A tryptophan on a helix, with an arginine next door and an aspartate one turn along, was the landmark of this site on ferredoxin from Gloeobacter. The binder facing it was a nanobody.

The target's sequence: MDGSQPAGSVQDQMWRCIDLCLSAHHMCLATAMHRIELGGEAADLAQVRLLLDCAELCQTHANLMSRQSEFHVRVSPLCAEACNRAATACEMLKDDPQAQACAKACRLASESCEKMTYAGSALGATA

The starting nanobody: DVQLQASGGGSVQAGGSLRLSCVASQNVSDFVAMGWYRQVPGSQRERVALIAPDGTYLAGSVEGRFTISRDNAKNSIYLQMNNLKPEDSAVYYCRAIDEDDYWGQGTQVTVSS

Predicted complex (target, then binder):
């Protein structure tokens, strides 16, 4: 008897997005520092700034969702965009396991943020 | 298909320790993140800890007392729970996050005064 777990619930979908954003936040911060340590082309200012921006947006979005702030709907699309761009930037470091893990975390966070955007948009649009 | 098997719960007096284990059916390093959640009957599920390749996150209520760790060779994550309090009593669930969400069956932790 395991019916105490609400698989697929709206709350579980929200926690998924929160956790993916927190994972992307940690990965972006670690990867930004990793790129600086590598130096050269990896430490490009625009790439490092993008990762730091993505980390900040991901933490903000997770916080807004955690407290059920109405503002999470407005932040969700920005977080999704930043995660997509960060993922692309990380994928360019093809032989770097750290960057590839960051890219995956960011892609999944972006997908989840998009779902939260559309869910909020649909609710607002049908008003 | 991913399966998670949680174990290590039990009864302990306040101030005691327990270590929870969660064994995955695949390499735990392949997930975007894994974590521990807990639920008291009648309440919403609370996130306790999260572990990702580059870091960990602990809920404020357990920081300094709990530690999450990973053992890739055993396909497992652990939650070391020290200085347990009655308010830590709950069913603890492990979770793996990737393209899909996977949940373990839960393990009961009971802390008596």
């Amino acid at each position: 008897m395991d019916g105490s777990q609400p698989a697929g619930s709206v709350q579980d979908q929200m926690w998924r997005c929160i956790d993916l954003c927190l994972s992307a936040h940690h990965m972006c911060l670690a990867t930004a520092m990793h790129r600086i340590e590598l130096g050269g082309e990896a430490a490009d200012l625009a790439q490092v700034r993008l990762l730091l921006d993505c980390a900040e947006l991901c933490q903000t979005h997770a916080n807004l969702m955690s407290r059920q702030s109405e503002f999470h709907v407005r932040v969700s699309p920005l977080c999704a965009e930043a995660c997509n761009r960060a993922a692309t930037a990380c994928e360019m470091l093809k032989d770097d396991p750290q960057a590839q893990a960051c890219a995956k975390a960011c892609r999944l966070a972006s997908e989840s943020c998009e779902k939260m955007t559309y869910a909020g948009s649909a609710l607002g649009a049908t008003a | 298909d991913v399966q998670l098997q949680a174990s290590g719960g039990g009864s302990v007096q306040a101030g005691g320790s327990l270590r929870l284990s969660c064994v995955a059916s695949q390499n735990v390093s392949d997930f975007v993140a894994m974590g521990w959640y807990r639920q008291v009957p009648g309440s919403q599920r609370e996130r306790v800890a999260l572990i990702a390749p580059d870091g960990t996150y602990l809920a404020g209520s357990v920081e300094g007392r709990f530690t999450i760790s990973r053992d890739n060779a055993k396909n497992s994550i652990y939650l070391q729970m020290n200085n347990l309090k009655p308010e830590d009593s709950a069913v603890y669930y492990c979770r793996a996050i990737d393209e899909d969400d996977y949940w373990g069956q839960g393990t009961q932790v009971t802390v008596s005064s």

Every structure and every change in binding came from a computer's prediction of the interface, and none was measured. Numbering runs sequentially along each chain, not by an antibody scheme.

At the outset, the nanobody's framework residues Y37 and R47 lay against that tryptophan, W15, and made polar contacts with the aspartate, D19. Its CDR3 loop covered the arginine, R16, while CDR2 reached toward target L22 and M27, and CDR1 met a helical stretch around target K104. Each step made one edit to the best design so far, which we'll call the reference.

## Step 1: G55A

We began in CDR2 with G55A, at a glycine that had no consistent contact with the target. Predicted affinity increased sharply, and the variant became the reference. The new methyl group rested on target H26, while the backbone of binder D54 gained a hydrogen bond to that histidine and binder V32 picked up target L20. Alanine probably both filled a small gap and steadied a flexible loop.

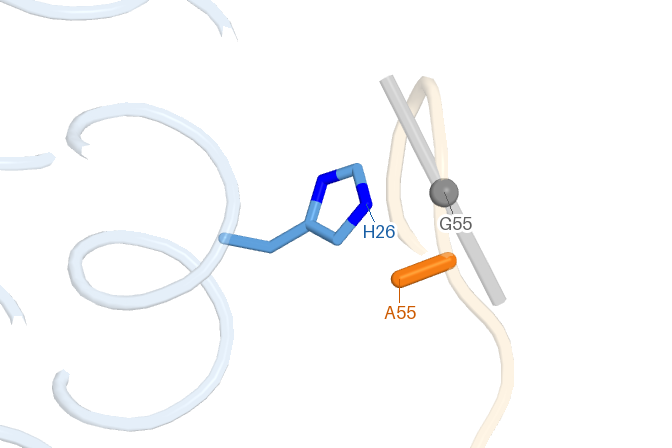
G55A beside target H26, with the old side chain in gray, the new one in orange and target residues in blue. Only one of the repeated predictions is pictured each time, with dashes for its possible hydrogen bonds; the description keeps to bonds found in a majority of the models.

## Step 2: Y57R

Y57R replaced a CDR2 tyrosine that leaned on target L22 and hydrogen-bonded to its backbone. The variant came out far behind in the prediction and was dropped. Arginine still touched L22 and formed hydrogen bonds to target H26 and Q59, but binder D54 lost its hold on H26. The new bonds apparently could not make up for a missing ring and a disturbed neighbor.

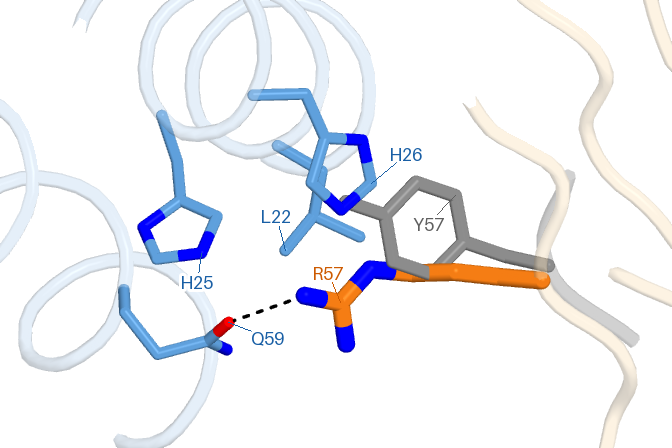
Y57R with target L22, H25, H26 and Q59.

## Step 3: I97W

Over in CDR3, I97W put tryptophan where isoleucine sat against target D19 and L20. Predicted affinity was much lower, so isoleucine stayed. The nanobody could no longer be placed reliably on the target, leaving no new contacts to interpret. The double ring may simply have been too large for the space.

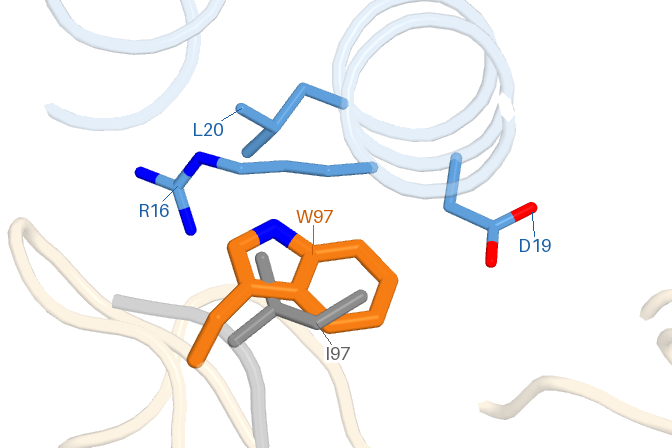
I97W laid onto the earlier design's pose, with target R16, D19 and L20.

## Step 4: R95E

R95E reversed the charge of a CDR3 arginine that lay along target R16 and hydrogen-bonded to the backbone of target D12. This variant badly underperformed in silico and was set aside. Its position on the target was uncertain, but a plausible explanation is that glutamate brought negative charge near the target's acidic D12 and D19, while being unable to donate arginine's hydrogen bond.

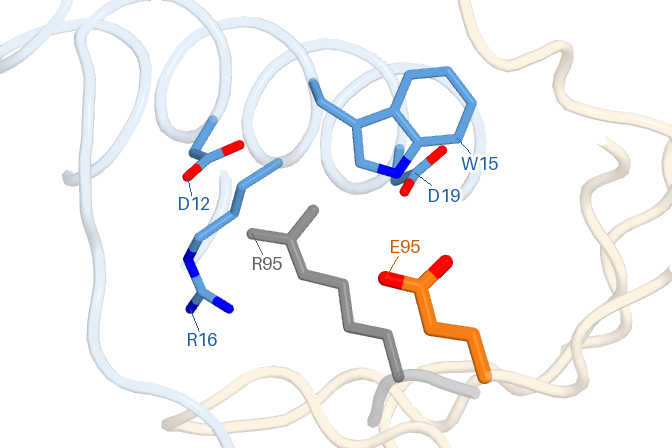
R95E among target D12, W15, R16 and D19.

## Step 5: I97L

I97L exchanged the isoleucine touching target D19 and L20 for its isomer, leucine. The design was predicted to bind much more tightly and became the reference, carrying G55A/I97L. Leucine settled against target R16 instead, and binder E99 lost a backbone hydrogen bond to that arginine. These contacts hardly explain so large a gain. Perhaps moving the branch point improved the fit without adding tryptophan's bulk.

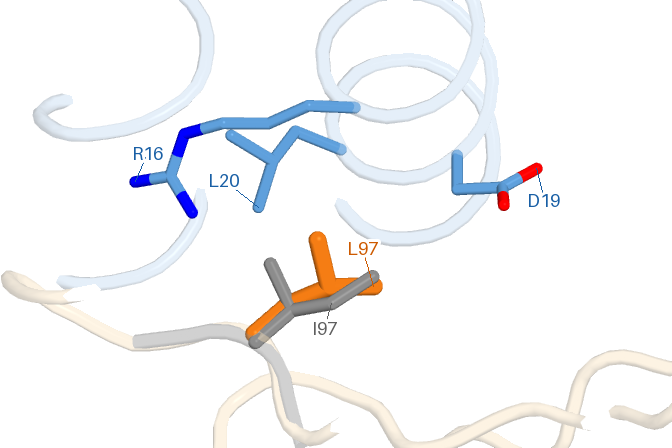
I97L with target R16, D19 and L20.

## Step 6: P53D

Back in CDR2, P53D replaced a proline that rested on target M27. Predicted affinity was higher, and the edit joined the reference. Aspartate kept the M27 contact and also lay against target H26, hydrogen-bonding to it. A short carboxylate is a natural partner for histidine, and that pairing likely supplied the gain.

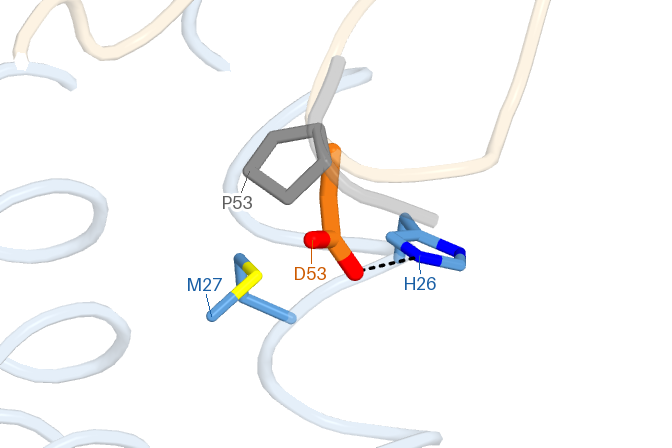
P53D next to target H26 and M27.

## Step 7: D101G

D101G removed a CDR3 side chain that pressed against target R16 and formed a salt bridge with it. Predicted affinity decreased, and the reference stood. Glycine only grazed R16. Binder R45 also lost its salt bridge to target D12, and binder R95 let go of D12 and R16, although binder E99 regained its backbone bond to R16. The aspartate seemed to help organize a wider charged network.

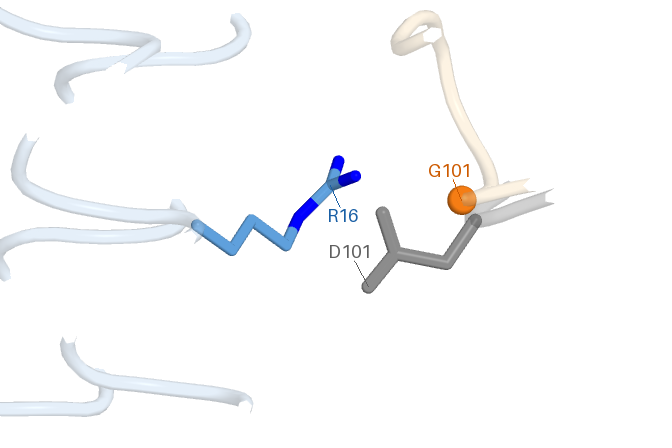
D101G beside target R16.

## Step 8: D100N

Next door, D100N neutralized an aspartate that only brushed target R16. The prediction was essentially unchanged, and the edit was not kept. Asparagine was just as marginal a contact, suggesting that this charge contributed little.

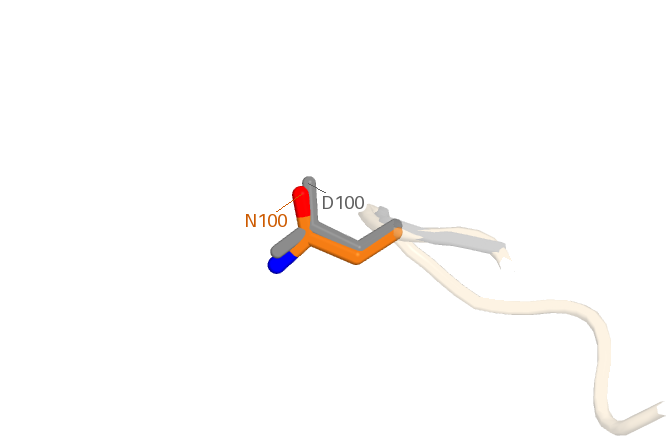
D100N, with no target residue close enough to be drawn.

## Step 9: L50P

L50P changed a CDR2 leucine that lay across target D19 and L22. The variant was predicted to bind far more weakly and was discarded. Proline scarcely reached D19, and the losses spread: binder R45's backbone bond to target W15, binder D53's contact with target M27, and binder D98's salt bridge to target K104. Proline probably distorted the backbone as well as shortening the side chain's reach.

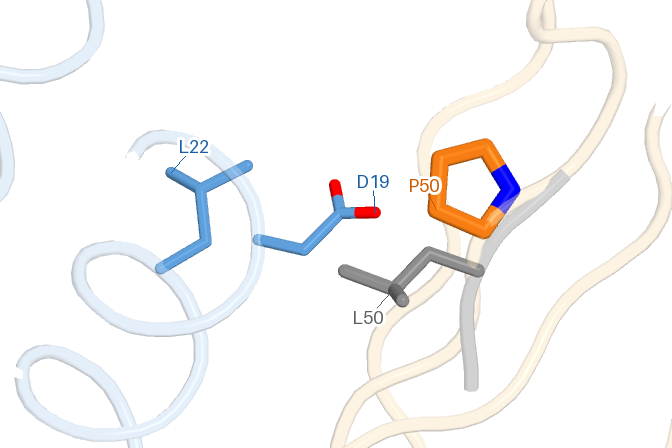
L50P with target D19 and L22.

## Step 10: D101Q

D101Q put a neutral amide in place of the aspartate paired with target R16. It came out behind in the prediction, so aspartate remained. Glutamine made little contact with R16, binder L97 slipped off that arginine, and binder R45 and W103 lost their contacts with target D12. Since glycine and glutamine both fell short, the negative charge was probably what mattered.

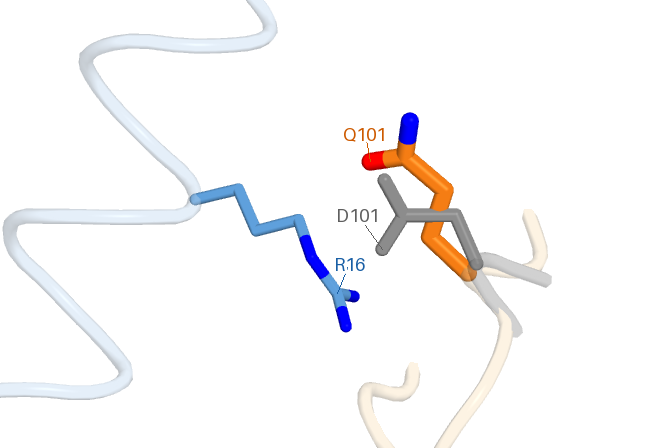
D101Q beside target R16.

## Step 11: L50H

L50H swapped the leucine on target D19 and L22 for a polar ring. Predicted affinity decreased steeply, and leucine was retained. Histidine touched D19 but not L22. Binder V32 lost its backbone bond to target S23, binder W103 left target D12, and binder E99 traded a salt bridge with target K104 for a backbone bond to target R16. Both replacements at this position gave up L22, pointing to a need for leucine's hydrophobic fit.

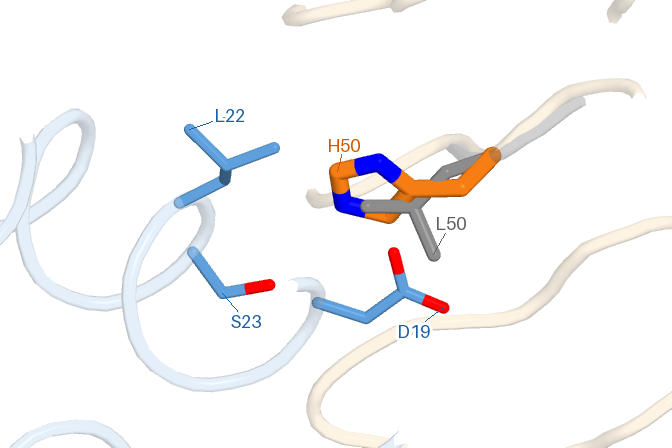
L50H with target D19, L22 and S23.

## Step 12: D98S

D98S altered a CDR3 aspartate that formed a salt bridge with target K104 and a backbone hydrogen bond with target R16. The variant finished about level in silico, leaving the reference as it was. Serine preserved the backbone bond and hydrogen-bonded to K104. A neutral polar partner appeared sufficient, perhaps because binder E99 also offered the lysine a negative charge.

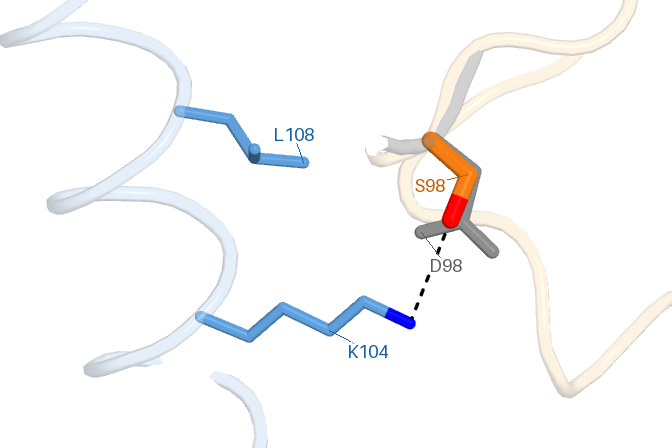
D98S near target K104 and L108.

## Step 13: D54T

D54T changed a CDR2 aspartate that by now only skimmed target H26. Predicted affinity hardly moved, and the edit was not carried forward. Threonine did form a hydrogen bond to H26, but such a bond may gain little when it merely replaces one to water.

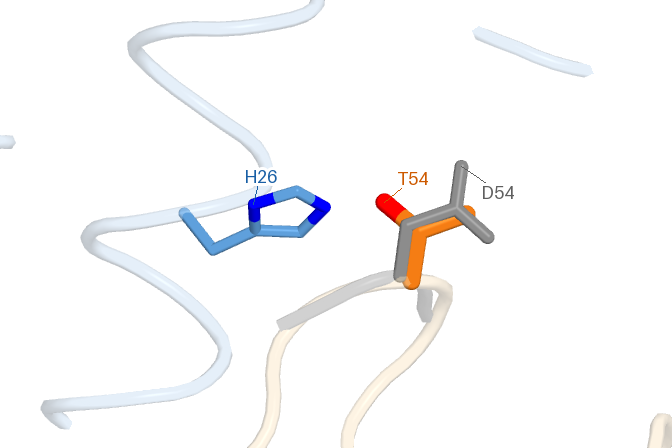
D54T beside target H26.

## Step 14: V32E

In CDR1, V32E replaced a valine that nestled against target K104, A105 and L108, its backbone hydrogen-bonded to target S23. The variant underperformed in silico by a wide margin and was rejected. Glutamate touched target L20, A105 and L108 and made its own hydrogen bond to S23, but the backbone bond and the K104 contact were gone. Burying a charge in this largely nonpolar patch was likely costly.

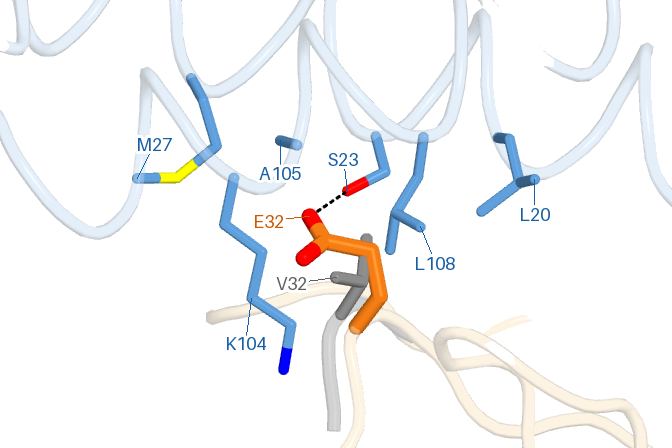
V32E among target L20, S23, M27, K104, A105 and L108.

## Step 15: V32L

V32L put a longer hydrophobic side chain in place of that same valine on target K104, A105 and L108. Predicted affinity was lower, and valine stayed. Leucine kept those neighbors but lost the backbone bond to target S23, while binder E99 gained one to target R16. Its chemistry presumably suited the patch better than glutamate's, but the extra length may have nudged the backbone away.

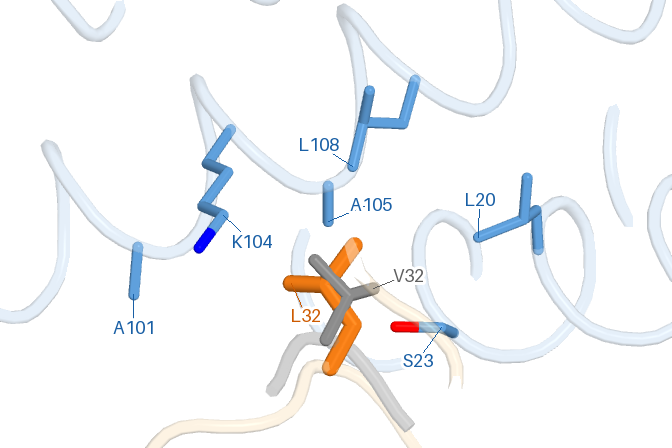
V32L among target L20, S23, A101, K104, A105 and L108.

## Step 16: D30F

D30F placed an aromatic ring where a CDR1 aspartate had only glancing contact with target K104. The prediction showed no real difference, and the reference held. Phenylalanine was similarly distant from the lysine, so the position probably lay too near the rim to matter.

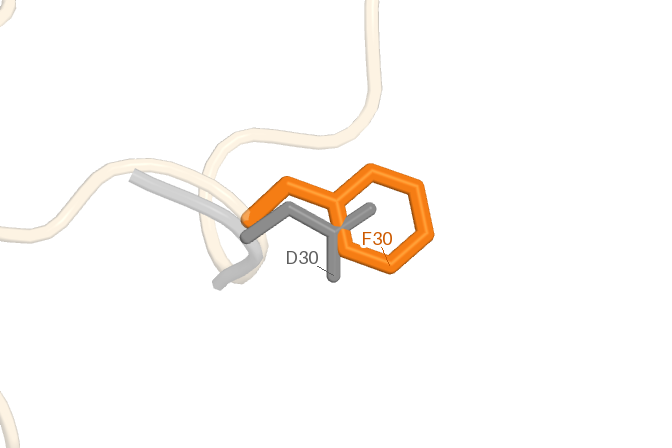
D30F, with no target residue near enough to be shown.

## Step 17: A52Y

A52Y enlarged a CDR2 alanine that sat against target S23. The design was predicted to bind much more weakly and was not kept. Tyrosine spread over target L22, S23 and H26, and binder W103 picked up target Q5. However, binder L50 and Y57 both lost L22, and binder E99 lost its salt bridge to target K104. The ring seemed to make its contacts by crowding out its neighbors.

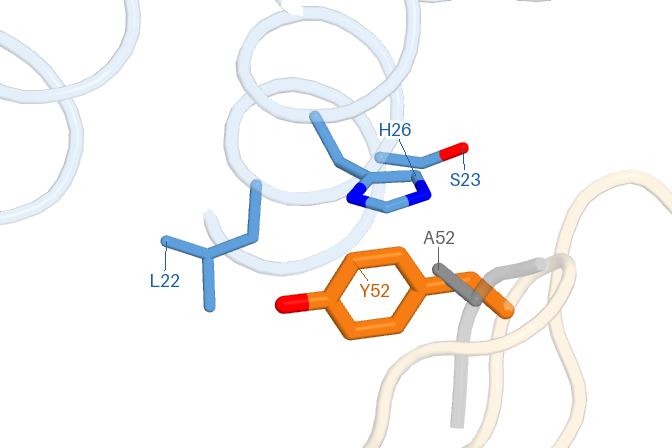
A52Y with target L22, S23 and H26.

## The design and the site

The best design overall was G55A/P53D/I97L, which came out far ahead of the starting nanobody in the prediction, with a confidently modelled interface.

Its sequence: DVQLQASGGGSVQAGGSLRLSCVASQNVSDFVAMGWYRQVPGSQRERVALIADDATYLAGSVEGRFTISRDNAKNSIYLQMNNLKPEDSAVYYCRALDEDDYWGQGTQVTVSS

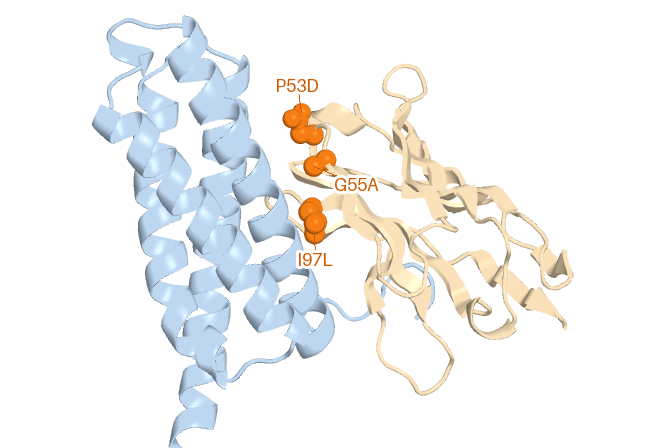
The whole final complex, with the target in pale blue, the binder in pale orange and the side chains of G55A/P53D/I97L as orange spheres.

So what did this target want from a binder? Around target R16 and D12, the predictions favored a charged network built on the nanobody's arginine at 95 and aspartate at 101, with leucine at 97 against R16. At target H26, they favored alanine at binder position 55 and aspartate at 53. The nonpolar surfaces were best served by closely fitting binder residues: leucine at 50 and tyrosine at 57 on target L22, a small alanine nearby at 52, and a compact valine at 32 against target A105 and L108. Binder Y37 and R47 still held target W15 and D19 at the end, though no edit tested them.

Binder positions 30, 54, 98 and 100 each tolerated the one replacement tried, without benefit. What the predictions disfavored was a bulky ring at 52 or 97, proline or histidine at 50, arginine at 57, extra length or charge at 32, a reversed charge at 95 and a missing one at 101. Across the site, they favored modest changes in shape that preserved the surrounding contacts, and an added hydrogen bond alone did not guarantee higher predicted affinity.